Client: The target is the bacterial UPF0102 protein HRbin30_01740: MRRKATSAATGAVGEAIACRFLESRGYRVIDRNVFCRAGELDLVAWQGDTLVFVEVKTRTSEGLRATVESVHPGKQRRLLRAAEAYLARAGLCPRETRFDVVIVTGVGEETSCTLIIGAFEDRH

The starting nanobody, numbered sequentially along its chain, is: DVQLVESGGGLVNPGGSLRLSCAASGRTFDDYAMGWFRQAPGKEREFVVAISLNGRTFDAVSLEGRFTISRDNAKNTVYLQINSLRPEDTAVYYCASAWIFSRNRFTRPDAYDYWGQGTLVTVSS

In silico complex, binder last:
């Protein structure tokens, strides 16, 4: 197989869990695993009239030390540019956009999700 | 503009294997996801397999893993390995590229920006 992201199997499981969690919270996930030169988007979902780009982070229950880490400024810029490219290609003009983070903690039976709404802002 | 040229088609026996190539012209081949589609006589163009710009692959479940995509960015080339060929695999095979790729859209022809002219694969009956 071609080069895949490190922890691709773990990341794919985390994304599926996050997707189900978001849908249980009234989000409607419309796309996953968006790739372009500008960057990557994990999940794209509607919440009402707001189009939300969701970053999925995974961690073990033991590794709690990074739970408060937000999206780094460099990654924020890439996410913003990828979101712009996505909107342009898809022909979408939502009233609002937002960037959320879902933290998937644990594996198997001990998996839980934390939702951080509006984890960073588009200041431009 | 991106130009795509497929090659490697031909007549093959059932059960055999074939490797198709798609040469891309353009400076930023690394920026594109690549896919293979096929069109049998009288049928719609259908998705076969795709590879994202970071190497993640996606295939049609109905093809039972007999089709494998790979890419060589140094040669600006994408490949399709077809194994266990069956008469129903007879079709024109098309290479396609997309500058944005997503899990929910990769099977749709309208998600791809550039297309090759196709190469014919005929599996004898």
């Amino acid at each position: 197989m071609r080069r895949k992201a490190t922890s691709a199997a773990t990341g794919a499981v985390g994304e599926a869990i996050a997707c189900r969690f978001l849908e249980s919270r009234g989000y409607r996930v419309i796309d996953r695993n968006v790739f372009c030169r500008a960057g990557e988007l994990d999940l794209v979902a509607w919440q009402g009239d707001t189009l939300v780009f969701v970053e999925v982070k995974t961690r073990t229950s033991e590794g709690l030390r990074a739970t408060v880490e937000s999206v780094h400024p460099g990654k924020q810029r890439r996410l913003l540019r990828a979101a712009e490219a996505y909107l342009a290609r898809a022909g979408l003009c939502p009233r609002e956009t937002r960037f959320d983070v879902v933290i998937v903690t644990g594996v198997g039976e001990e998996t839980s999700c934390t939702l951080i709404i509006g984890a960073f802002e588009d200041r431009h | 503009d991106v130009q795509l040229v497929e090659s490697g088609g031909g007549l093959v026996n059932p059960g055999g294997s074939l490797r198709l190539s798609c040469a891309a012209s353009g400076r930023t081949f690394d920026d594109y996801a690549m896919g293979w589609f096929r069109q049998a006589p009288g049928k719609e163009r259908e998705f076969v397999v795709a590879i994202s710009l970071n190497g993640r692959t996606f295939d049609a479940v109905s093809l039972e893993g007999r089709f494998t995509i790979s890419r060589d960015n140094a040669k600006n080339t994408v490949y399709l390995q077809i194994n266990s060929l069956r008469p129903e695999d007879t079709a024109v095979y098309y290479c396609a590229s997309a500058w944005i790729f997503s899990r929910n859209r990769f099977t749709r022809p309208d998600a791809y920006d550039y297309w090759g002219q196709g190469t014919l694969v005929t599996v004898s009956s």

Consultant: Every structure and binding change here is a computed prediction rather than an observation.

Client: What does R56->K in the binder's CDR2 do?

Consultant: Predicted binding is about the same, so the starting design remains the current lead. Neither arginine nor lysine makes a lasting contact with the target here, and the positive charge is conserved.

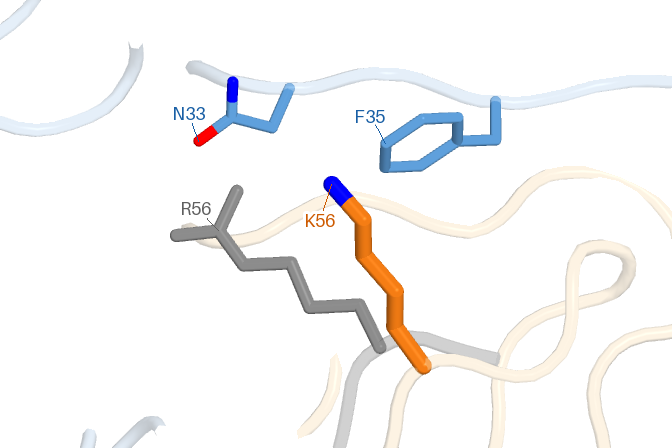
R56->K near target N33 and F35, with the old side chain gray, the new one orange and target residues blue. Only one of the repeated predictions is pictured each time, with dashes for its possible hydrogen bonds; only those that persist from model to model count as bonds in the text.

Client: What about I100->V, N104->Y and D113->R in CDR3?

Consultant: This mutant is predicted to bind far more weakly and is dropped. In the current lead, I100 rests against target A85 and R89, N104 hydrogen-bonds to target I30 and D31, and D113 forms a salt bridge with target R89. Reversing that charge could cause repulsion, but the mutant cannot be placed reliably, and no edit is isolated.

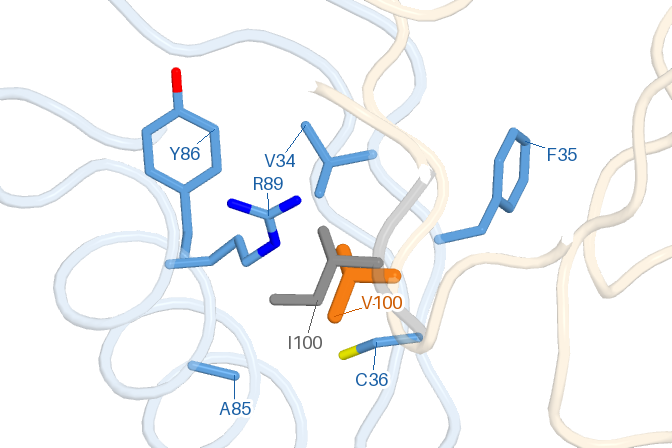
I100->V overlaid on the earlier pose, with target V34, C36, A85 and R89.

Client: And N104->K alone?

Consultant: It is predicted to bind far more weakly, so asparagine stays. Binder N104 lies against a target strand, bonding to the backbone of I30 and, through its own backbone, to D31. Lysine might seem suited to that aspartate, yet no dependable pose emerges. The site probably favors a compact polar side chain.

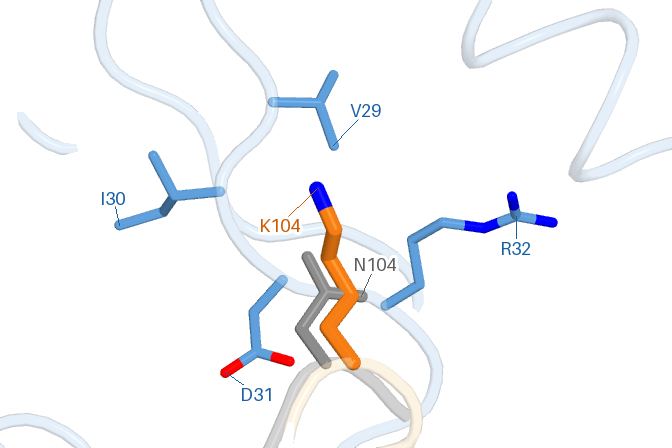
N104->K beside target V29, I30, D31 and R32.

Client: How do I100->L, A111->S and D113->G fare?

Consultant: Together they are predicted to bind far more weakly, and none is kept. All three original residues meet R89 on the target's helix: I100 by packing, A111 through its backbone and D113 by charge. Glycine cannot keep the salt bridge, which may contribute, though the mutant's position is too uncertain to tell.

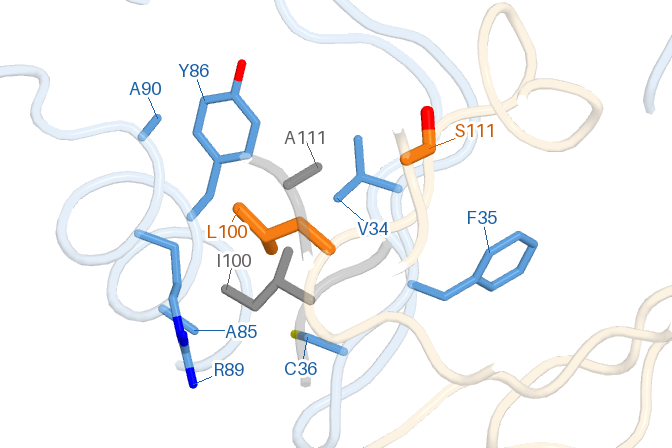
I100->L and A111->S with target V34, A85, Y86 and R89.

Client: What happens with R105->F in CDR3?

Consultant: The mutant is predicted to bind far more tightly and becomes the current lead. R105 gives up a salt bridge with target D31, and F105 instead settles against target Y86, R89 and A90. That helical patch plausibly suits a ring, offering an aromatic neighbor, arginine's hydrocarbon stem and a methyl group.

Elsewhere, binder F58 gains contact with target F35, and binder I100 with target V34 and C36, while binder D110 loses its backbone hydrogen bond to target R89.

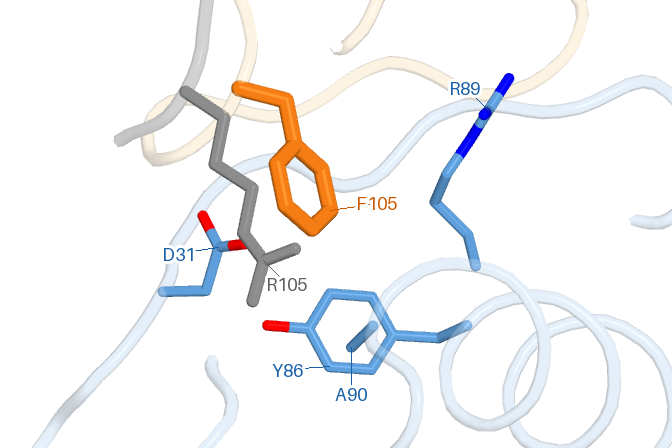
R105->F with target D31, Y86, R89 and A90.

Client: What does phenylalanine do in I100->F?

Consultant: Here the binder is predicted to bind more weakly, so isoleucine stays. I100 spans target V34 and C36 on the strand and A85, Y86 and R89 on the helix. Phenylalanine keeps most of this but loses C36, although binder F101 gains packing against target F35. Isoleucine's branched shape seems to fit the space better.

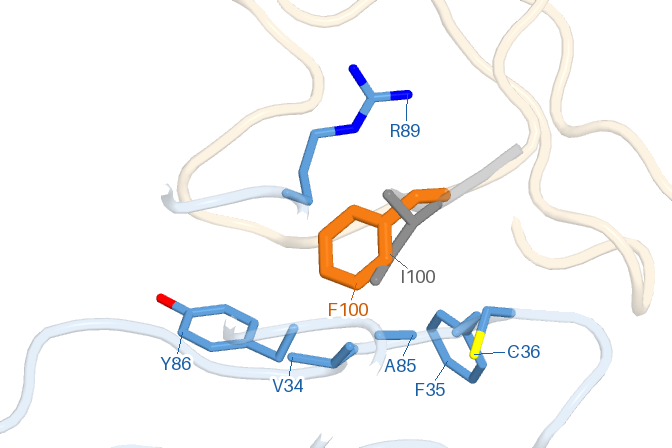
I100->F among target V34, F35, C36, A85, Y86 and R89.

Client: How about D30->S in CDR1, with F101->L and R103->D in CDR3?

Consultant: This combination is predicted to bind more tightly, and all three edits enter the current lead. Binder position 30 has no stable contact either way, and L101 retains the backbone pairing with target F35. D103 preserves the contacts with target D31, R32 and N33 while removing a positive charge from beside R32. Relief of repulsion is a reasonable explanation, though no mutant isolates it. Binder R56 also gains packing against target N33, and binder N104 a hydrogen bond to target I30's backbone.

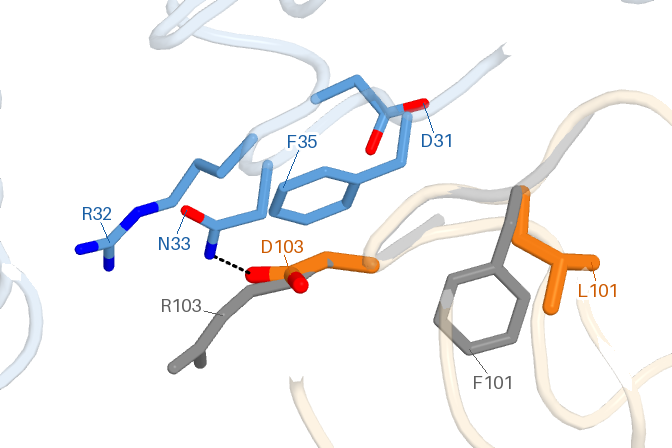
R103->D and F101->L along target D31, R32, N33 and F35.

Client: What comes of N54->Q, S102->D and D113->S?

Consultant: The mutant is predicted to bind far more weakly and is set aside. In the current lead, N54 in CDR2 touches target F35 and hydrogen-bonds to target E40, while S102 touches target V34 and hydrogen-bonds to target D31. D102 would put like charges together, and S113 would forfeit the salt bridge to target R89. Without a trustworthy pose, both remain possible causes.

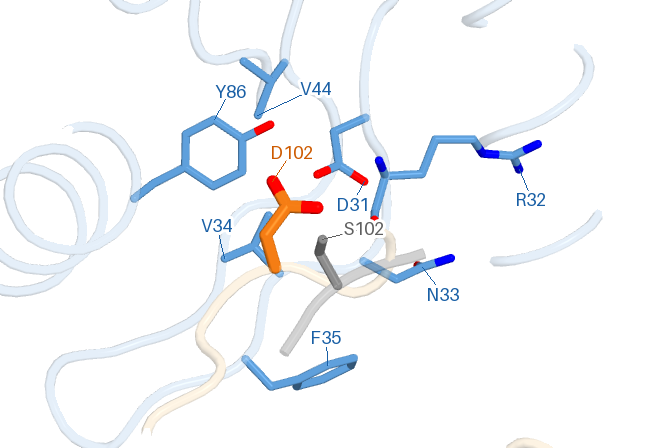
S102->D overlaid on the earlier pose, near target D31, R32, N33 and V34.

Client: And L53->G, L101->D and Y112->I?

Consultant: These are predicted to make the nanobody bind far more weakly, so the current lead stands. Its L53 in CDR2 lies against target C36 and R37, L101 pairs with target F35's backbone, and Y112 grazes target R89. Glycine removes a packing side chain and aspartate brings charge near nonpolar residues. Either could hurt, but the mutant has no reliable placement to inspect.

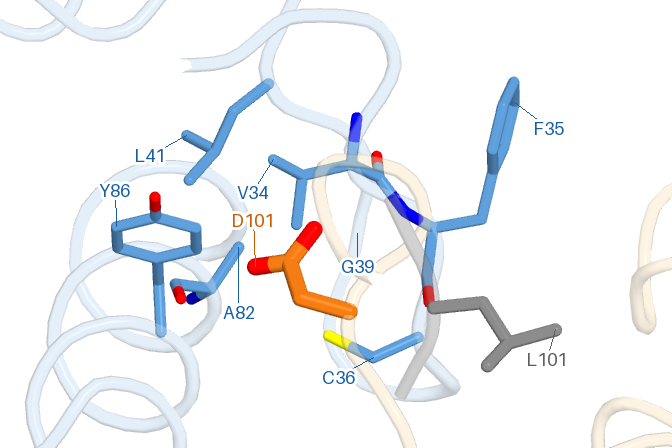
L101->D overlaid on the earlier pose, near target V34, F35, C36 and L41.

Client: What does A111->G do by itself?

Consultant: Predicted binding is essentially unchanged, and the edit is not adopted. The backbone hydrogen bond from binder A111 to target R89 fades to a faint contact, suggesting that this bond contributes little.

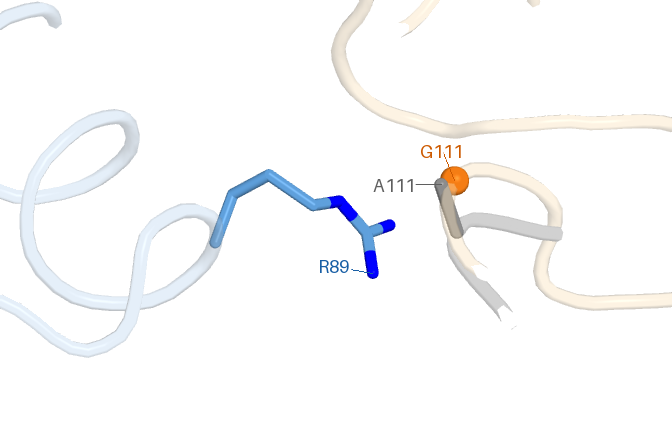
A111->G beside target R89.

Client: And its neighbor, D110->Q?

Consultant: It is predicted to bind about as tightly, so D110 stays. Both residues only brush target R89, so this charge appears unimportant. Binder N104 loses its hydrogen bond to target I30 at no evident cost.

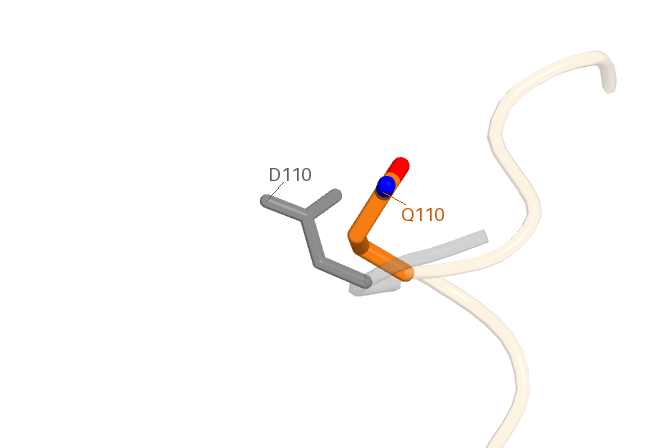
D110->Q, with no target residue close enough to be drawn.

Client: How does a mutant with L53->W, D110->E and Y112->I compare?

Consultant: It is predicted to bind more weakly and is not carried forward. W53 still meets target C36 and R37, while binder positions 110 and 112 lose their marginal contact with target R89. Binder F105 gains a backbone hydrogen bond to target D31, but binder N54 lets go of target F35 and E40, and binder R56 loses its hydrogen bond to target N33. The bulky tryptophan may displace its CDR2 neighbors, though the other edits could contribute.

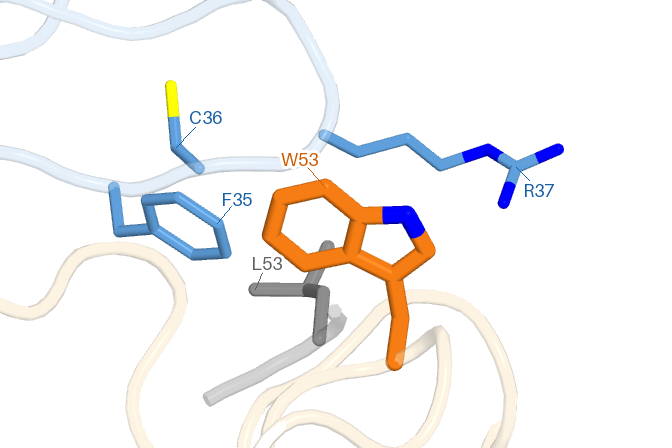
L53->W with target F35, C36 and R37.

Client: What about R56->S, F106->G and A111->G together?

Consultant: The result is predicted to bind more tightly and becomes the current lead, with all three edits. Where R56 contacts target N33 and F35, S56 hydrogen-bonds to R3 in the target's N-terminal tail. F106 has no stable contact, whereas G106 just reaches target M1. G111 again gives up the bond to target R89, and binder N104 loses its bond to target I30.

Binder T57 now pairs backbones with target K4, and binder F58 lies against target M1 and R2. Smaller side chains may make room for the tail. Since A111->G alone is neutral, the other edits are likelier contributors, but they cannot be separated.

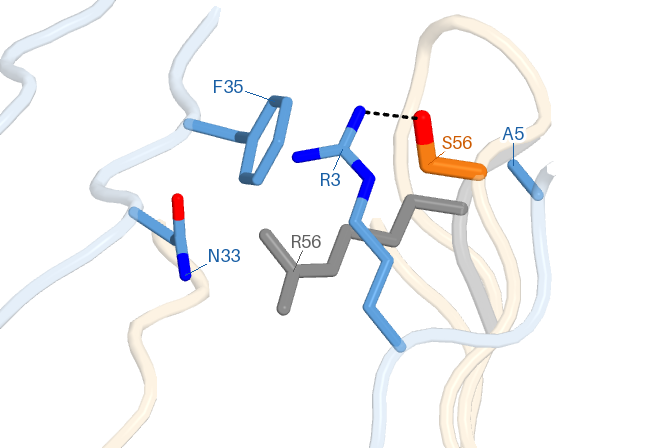
R56->S with target R3, A5, N33 and F35.

Client: What is the effect of N104->P?

Consultant: The mutant is predicted to bind far more weakly, so N104 is retained. It sits against target D31 and hydrogen-bonds to it through the binder's backbone. Proline lacks a backbone amide hydrogen and restricts the loop's shape, either of which could explain why no convincing pose is found.

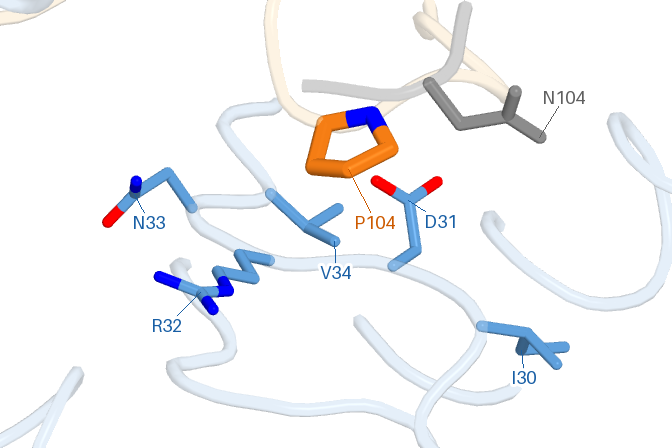
N104->P overlaid on the earlier pose, beside target I30, D31 and R32.

Client: And D59->S, S102->A and G111->L?

Consultant: This mutant is predicted to bind far more weakly, and the current lead is unchanged. D59 in CDR2 forms salt bridges with target R2 and K4 and pairs with R2's backbone, all of which S59 loses. A102 still touches target V34 but lacks the hydroxyl that bonds to target D31. L111, like glycine, hardly reaches target R89. Binder L53, N54 and F58 also lose contacts with target F35, E40 and M1, respectively. The polar losses at 59 and 102 are plausible causes, in unknown proportion.

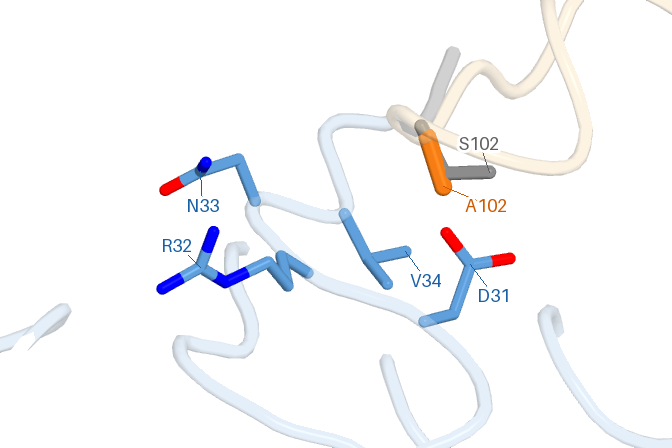
S102->A with target D31, R32, N33 and V34.

Client: Which design is best overall?

Consultant: The one carrying D30->S, R56->S, F101->L, R103->D, R105->F, F106->G and A111->G. It is predicted to bind far more tightly than the start, with a confidently modelled interface: DVQLVESGGGLVNPGGSLRLSCAASGRTFSDYAMGWFRQAPGKEREFVVAISLNGSTFDAVSLEGRFTISRDNAKNTVYLQINSLRPEDTAVYYCASAWILSDNFGTRPDGYDYWGQGTLVTVSS

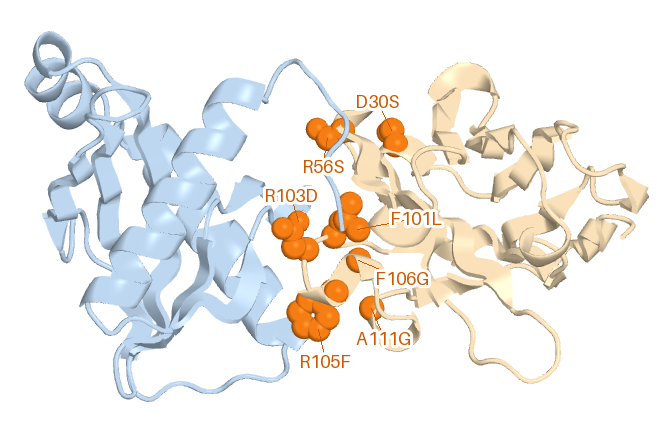
The whole final complex, with the target pale blue, the binder pale orange and side chains that differ from the start as orange spheres.

Client: What does this target want from a binder?

Consultant: The predictions favor a CDR3 that follows the target from D31 to C36 while covering its helix around R89. On the binder, that means isoleucine at 100 between strand and helix, and phenylalanine at 105, the clearest single gain. Positions 101 and 103 supply backbone pairing, with leucine and aspartate in the best design. Small polar S102 and N104 engage target D31, and acidic D113 pairs with target R89, though 102 and 113 change only alongside other edits.

In CDR2, they favor L53 and N54 against target F35 and its neighbors, with S56, T57, aromatic F58 and acidic D59 holding the target's basic tail. Binder positions 110 and 111 tolerate modest changes.

They argue against lysine or proline at 104 and phenylalanine at 100. Less directly, they discourage glycine or tryptophan at 53, a positive charge beside target R32, and losing the hydroxyl at 102 or the acids at 59 and 113.